Scientist: The target is a DUF1840 domain-containing protein from Rhodocyclales: MIVTFNSSETGEVLMHAETARTLLQIVGKETTARGVFTQAEMLPAAARLQAAVDEARRLAAGEPAADDEEDKHKPPPVGLPQRAWPLIDMLQRTAGSGPEAHILWEARTDF

The starting nanobody, numbered sequentially, is: DVQLQASGGGSVQAGGSLRLSCVASQNSSWIISMGWYRQVPGSQRERVALIFLGDISYAGSVEGRFTISRDNAKNSIYLQMNNLKPEDSAVYYCRASDSGVYWGQGTQVTVSS

A model of the two together, with the target as the first chain:
Amino acid sequence: MIVTFNSSETGEVLMHAETARTLLQIVGKETTARGVFTQAEMLPAAARLQAAVDEARRLAAGEPAADDEEDKHKPPPVGLPQRAWPLIDMLQRTAGSGPEAHILWEARTDF
Amino acid sequence: DVQLQASGGGSVQAGGSLRLSCVASQNSSWIISMGWYRQVPGSQRERVALIFLGDISYAGSVEGRFTISRDNAKNSIYLQMNNLKPEDSAVYYCRASDSGVYWGQGTQVTVSS
């Protein structure tokens, strides 16, 4: 299932419901079929997502090298930094766009 | 600007148990991760147990013996250490992260054979 985030400033970001659930839960939003970020919520939400991204990077830097597991697989799956970046960017840019700034999300069902 | 206070260390014989506590000085609802690390003199600090975004992980050497838990009402985390071994002897540190990283003062754990 796809969740669409729409910004009054930057337009549209699409992501899988699983990714959207992770990001919305970090910022304390319910994963309803429709929801909103008000302008007042945008920078605090971006900061919390960024804090989670920074911690994920710190934790990864402290992990043993991939060679310990003789990993010949593909590079690691796309992690939290890459998955969160589009929404962080949207929140930060939309927050600075004026008093009518808003972000909405939509999905087919609650997720 | 979270201050952390760790306690519960001490001396115990092999096979024994200890419970470490770490209390945050303020409401910890915004904390992204909390965990326990340990350090033996001459070695790097190693991760023992971590809670990150609700996911719990352990070092392989302690899995099945140690249990991390969190009590948000008391702004605290705990490390229940069972079946302790001499190689578990170290200074244990609690760690928390939000926008920055915070460390508690260490608490010594000594396991004698």

Where does it sit?

Colleague: On a helical patch comprising target I26, R48, A51, A52, E55, A56, R58, L59 and L80, using all three CDRs and framework R47. Every structure, gain, loss and neutral effect here is a computational estimate. Each variant mutates the template, the best nanobody so far, and is compared with it.

Scientist: What is predicted for binding with I31V, D98E and V101T?

Colleague: Decline. In CDR3, V101 packs against target R58, which the more polar threonine only grazes, and E98 loses a faint contact with that arginine. Position 31 in CDR1 still just brushes target R48. Poorer packing may be responsible.

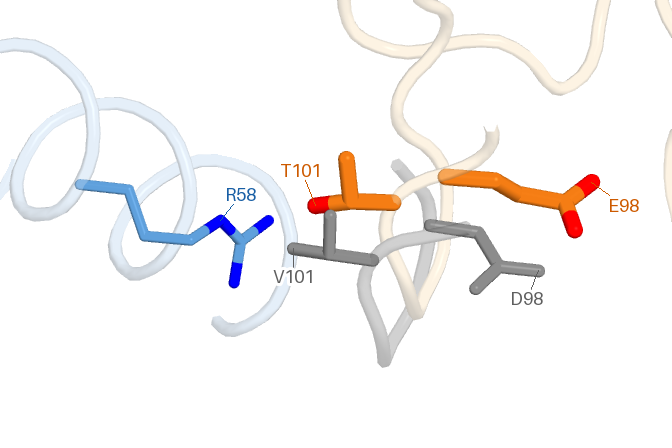
D98E and V101T near target R58, with old side chains gray, new ones orange and target residues blue. Throughout, dashed lines are the polar contacts of just the one model drawn; the text goes by what most predictions agree on, which may be fewer bonds.

Scientist: Is predicted binding gained or reduced with W30P, I32L and D55R?

Colleague: Gained, so this becomes the template. In CDR1, P30 keeps tryptophan's packing and backbone hydrogen bond with target R48. L32 still covers target R48, A51 and A52 but leaves E55. Binder position 55, in CDR2, makes no steady contact either way. Proline may stiffen the loop, though the contacts don't explain the gain.

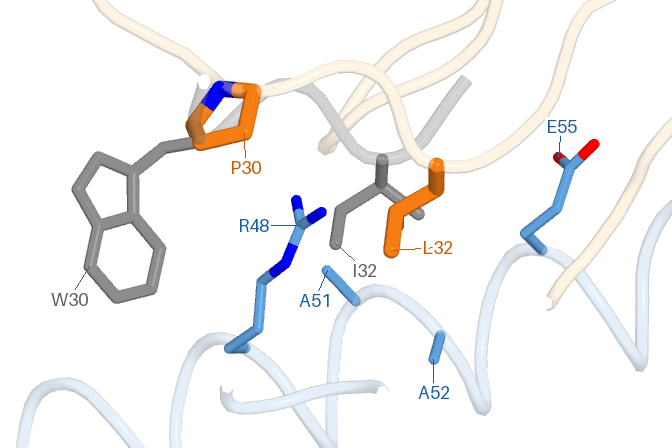
I32L and W30P beside target R48, A51, A52 and E55.

Scientist: Are L53M, R95T and S99E worth it?

Colleague: Probably not; predicted binding falls sharply, with no reliable pose. In the template, CDR2's L53 rests on target I26, while in CDR3, R95 forms a salt bridge with target E55 and S99 is peripheral. Threonine cannot supply that charge, which may matter.

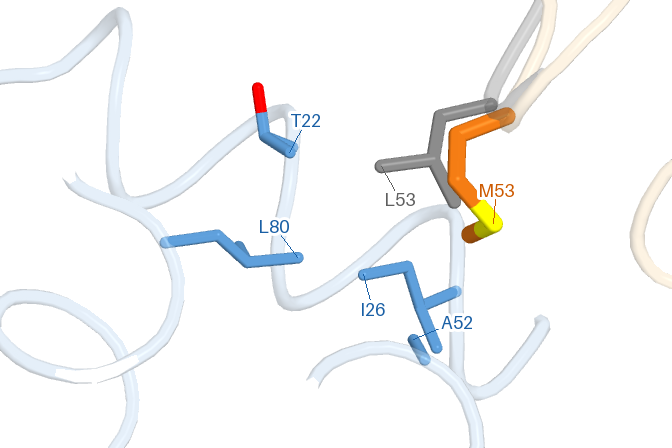
L53M overlaid on the template's pose, near target T22, I26, A52 and L80.

Scientist: Are I31L and S97G predicted to be favourable or unfavourable?

Colleague: Favourable, and both carry forward. G97 gives up serine's hydrogen bonds to target E55 and R58, L31 drifts from target R48, and P30 stops packing there. However, binder D98 gains a salt bridge to R48 and a backbone hydrogen bond to R58. Glycine's flexibility may let CDR3 settle differently.

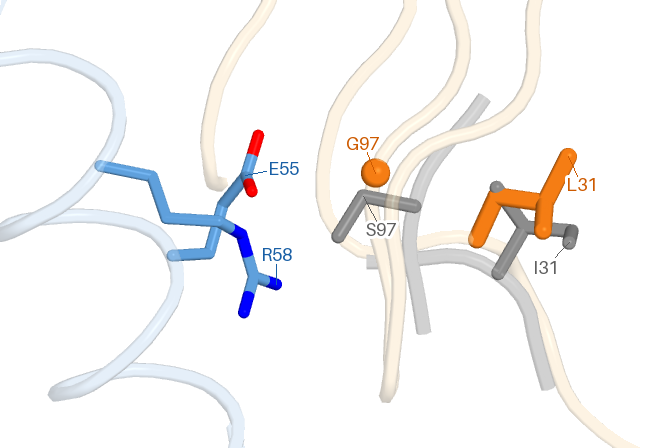
S97G and I31L with target E55 and R58.

Scientist: How would you sum up the prediction for L53I and R95W?

Colleague: A steep decline. I53 still packs on target I26. W95 lies against target R58 and L59 but sacrifices the E55 salt bridge, and binder D98 loses its backbone hydrogen bond. Added packing, including binder F52 on target L80, apparently cannot compensate.

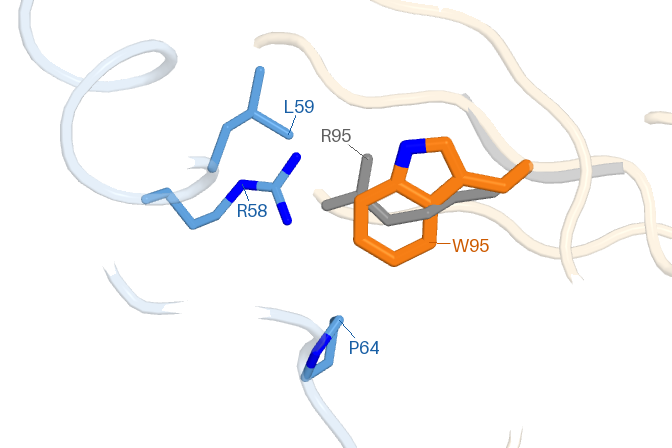
R95W near target R58, L59 and P64, with the old binder overlaid on the new pose.

Scientist: Do P30L, S33T and L53P raise or lower predicted binding?

Colleague: They lower it greatly, and no dependable pose emerges. All three replace contacting residues: P30 bonds to target R48, CDR1's S33 hydrogen-bonds to target E55, and L53 meets target I26. Proline could distort CDR2, but the effects can't be separated.

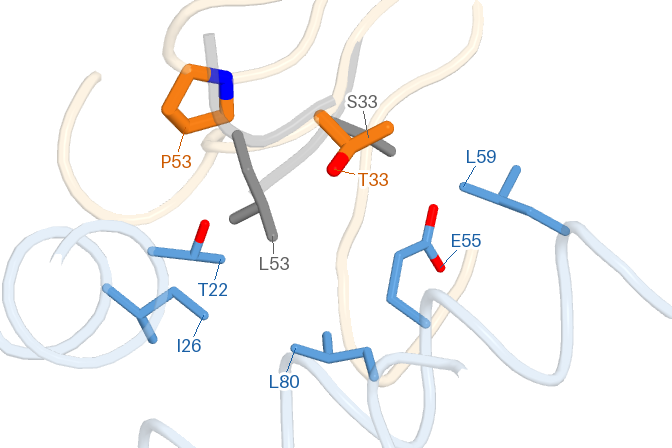
L53P and S33T overlaid on the template's pose, near target T22, I26, E55, L59 and L80.

Scientist: I'm thinking about L32V, S99G and V101F. Worthwhile?

Colleague: Unlikely; a large loss is predicted. The nanobody docks differently. V32 trades the helix for target L104, G99 skims that area, and F101 leaves target R58 for N6, S7, S8, H102 and L104. Resizing both hydrophobic side chains may spoil the original fit.

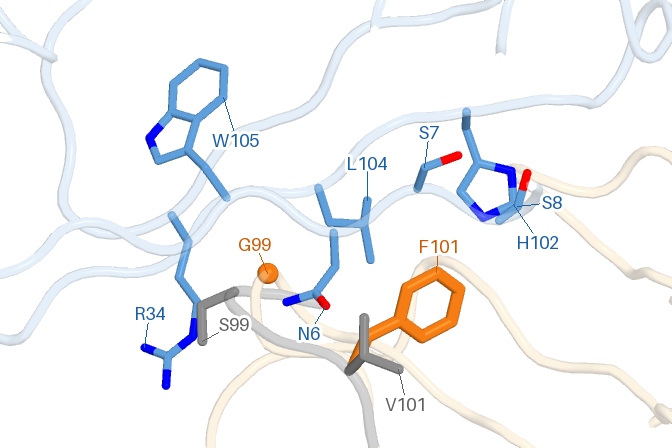
V101F and S99G near target N6, S7, S8, R34, H102, L104 and W105, with the old binder overlaid on the new pose.

Scientist: Would L32N with R95Y be favourable?

Colleague: Unfavourable, by prediction. Of leucine's target partners, polar N32 keeps only A52. Y95 hydrogen-bonds to target E55 and packs on it and L59, but lacks arginine's charge. Either loss could outweigh a salt bridge gained between binder R47 and target E63.

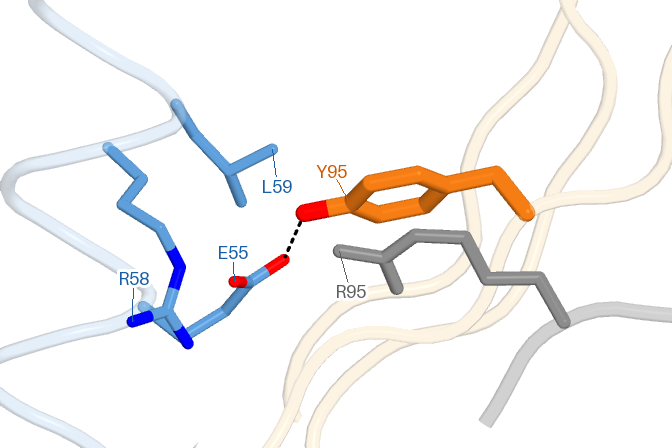
R95Y beside target E55, R58 and L59.

Scientist: Briefly, what is expected from L32F, G97D and S99N?

Colleague: A major decline, without a credible pose. Phenylalanine may crowd target A51 and A52, where leucine fits. Aspartate replaces a flexible glycine with negative charge near target E55. Position 99 had only brushed target R58.

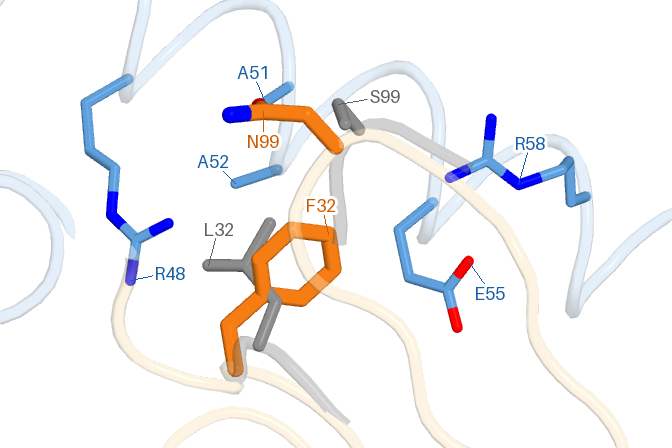
L32F and S99N overlaid on the template's pose, near target R48, A51, A52, E55 and R58.

Scientist: Is binding gained or reduced with P30D and L32Y?

Colleague: Reduced, in the model. Y32 packs on target A51, A52 and E55 and hydrogen-bonds to the R48 backbone. But D30 loses proline's bond to R48, and binder D98 loses its salt bridge. An acid near an arginine evidently needn't pair with it.

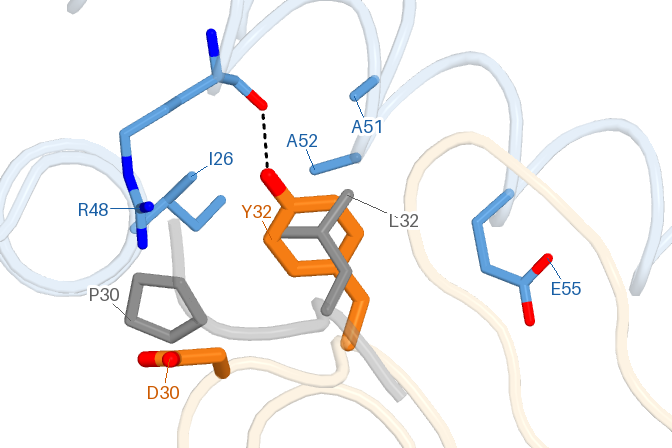
L32Y and P30D near target I26, R48, A51, A52 and E55.

Scientist: Is there a case for D98S and V101A?

Colleague: Probably not; binding is predicted to fall. S98 keeps the backbone bond to target R58 but cannot form the R48 salt bridge, and little A101 hardly reaches R58. Binder P30 and L32 also release target R48, so both arginines seem less well held.

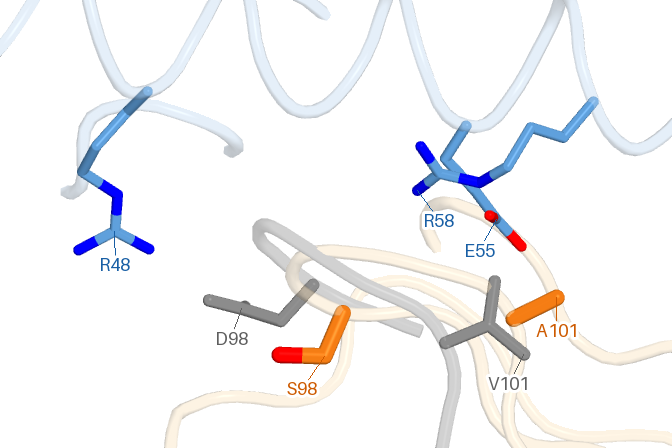
D98S and V101A with target R48, E55 and R58.

Scientist: Are L53I and D98N favourable or unfavourable?

Colleague: Neither; the prediction is about neutral, so the template stays. I53 preserves packing on target I26. N98 keeps the backbone bond to target R58 without the R48 salt bridge, suggesting that bridge is dispensable. Isoleucine's apparent tolerance also points to R95W as the earlier pairing's problem.

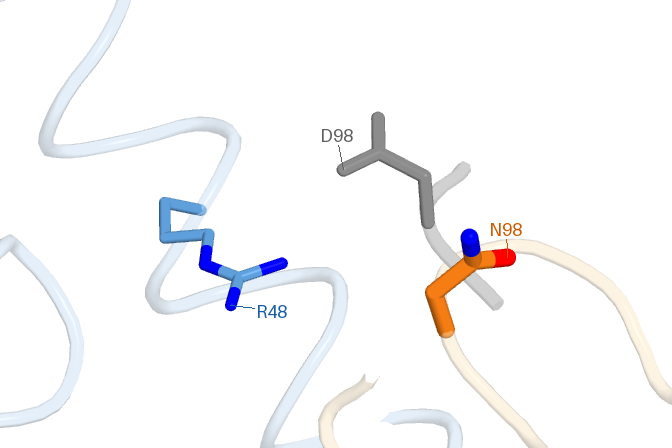
D98N beside target R48.

Scientist: Your short verdict on L32A, D98E and V101S?

Colleague: A large predicted decline. A32 abandons target R48, A51 and A52 for E55, S101 only skims target R58, and E98 keeps the backbone bond but not the salt bridge. Binder P30 also loses its hydrogen bond. Shrinking both hydrophobic residues probably leaves the helix poorly covered.

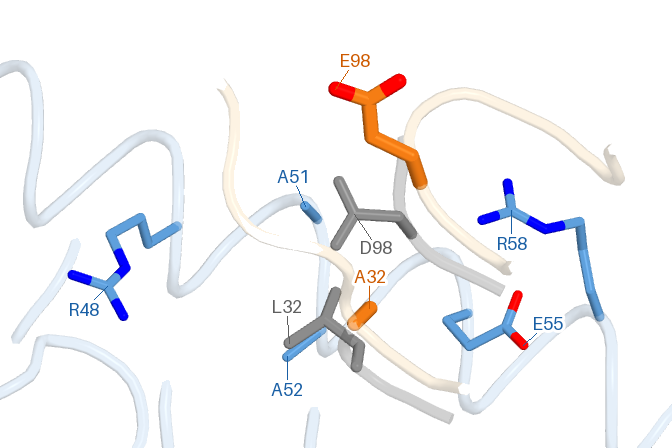
L32A and D98E near target R48, A51, A52, E55 and R58.

Scientist: Does predicted binding rise or fall with S29D, L50F and R95I?

Colleague: It falls heavily, leaving no trustworthy pose. CDR1's S29 only grazed target R48. In CDR2, L50 packed on target L59, where phenylalanine may be too bulky, and isoleucine at 95 cannot pair with target E55.

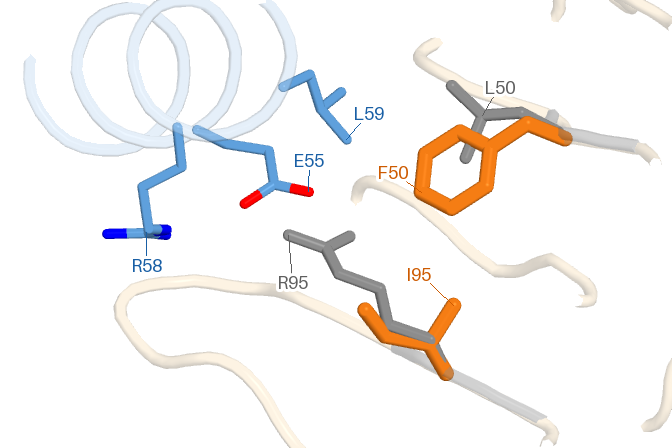
R95I and L50F overlaid on the template's pose, near target E55, R58 and L59.

Scientist: Would L32T, R95G and G100L pay off?

Colleague: Probably not; predicted binding is far weaker and the pose unresolved. The mutations remove leucine from the target's alanines and arginine from target E55, while adding bulk in CDR3 where G100 just touched target R58. Any could contribute.

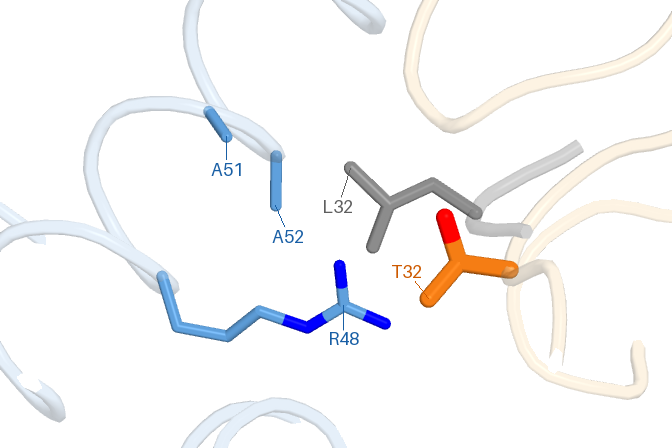
L32T overlaid on the template's pose, near target R48, A51 and A52.

Scientist: Are D98A, G100D and V101N favourable or unfavourable?

Colleague: Strongly unfavourable, as modelled. A98 keeps the backbone bond to target R58, but D100 and N101 scarcely touch that residue. Target R48 loses its contacts with binder positions 30, 32 and 98. Nearby polar groups seem a poor substitute for valine's packing.

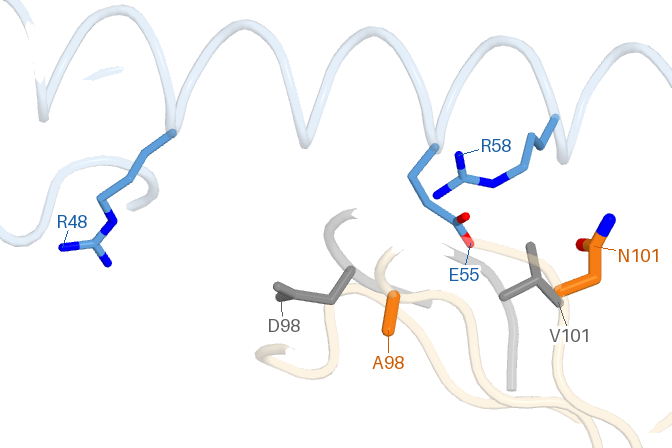
D98A and V101N with target R48, E55 and R58.

Scientist: Which design comes out best overall?

Colleague: The template carrying W30P, I31L, I32L, D55R and S97G. Its predicted binding is far better than the start's, with moderate confidence in the interface. Its sequence is: DVQLQASGGGSVQAGGSLRLSCVASQNSSPLLSMGWYRQVPGSQRERVALIFLGRISYAGSVEGRFTISRDNAKNSIYLQMNNLKPEDSAVYYCRAGDSGVYWGQGTQVTVSS

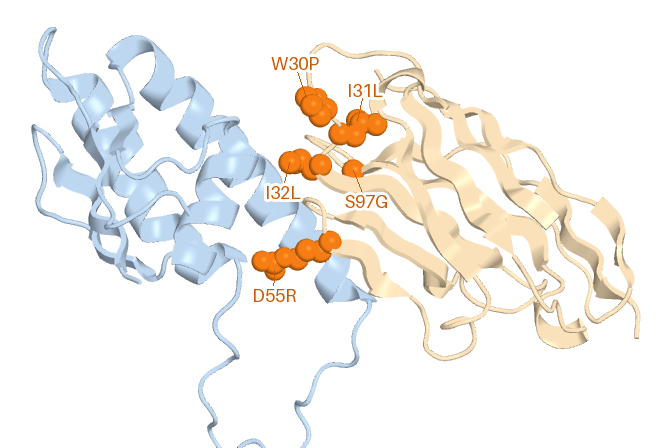
The final complex, target pale blue and binder pale orange, with side chains that differ from the start as orange spheres.

Scientist: So what does this target want?

Colleague: The predictions favour medium-sized hydrophobic side chains against its helices: binder L32 on target R48, A51 and A52, V101 on target R58, and leucine or isoleucine at 53 on target I26. Binder L50, F52 and R47 gather around target L59, while S33 and a positive R95 engage target E55. They also favour the loops containing P30 and G97, with the backbones at 30 and 98 bonding to target R48 and R58, respectively. The charge at 98 looks optional.

They argue against replacing R95, putting smaller, polar or aromatic residues at 32, or swapping V101 for something small, polar or bulky. Since mutations always came in groups, each single-position preference remains an inference.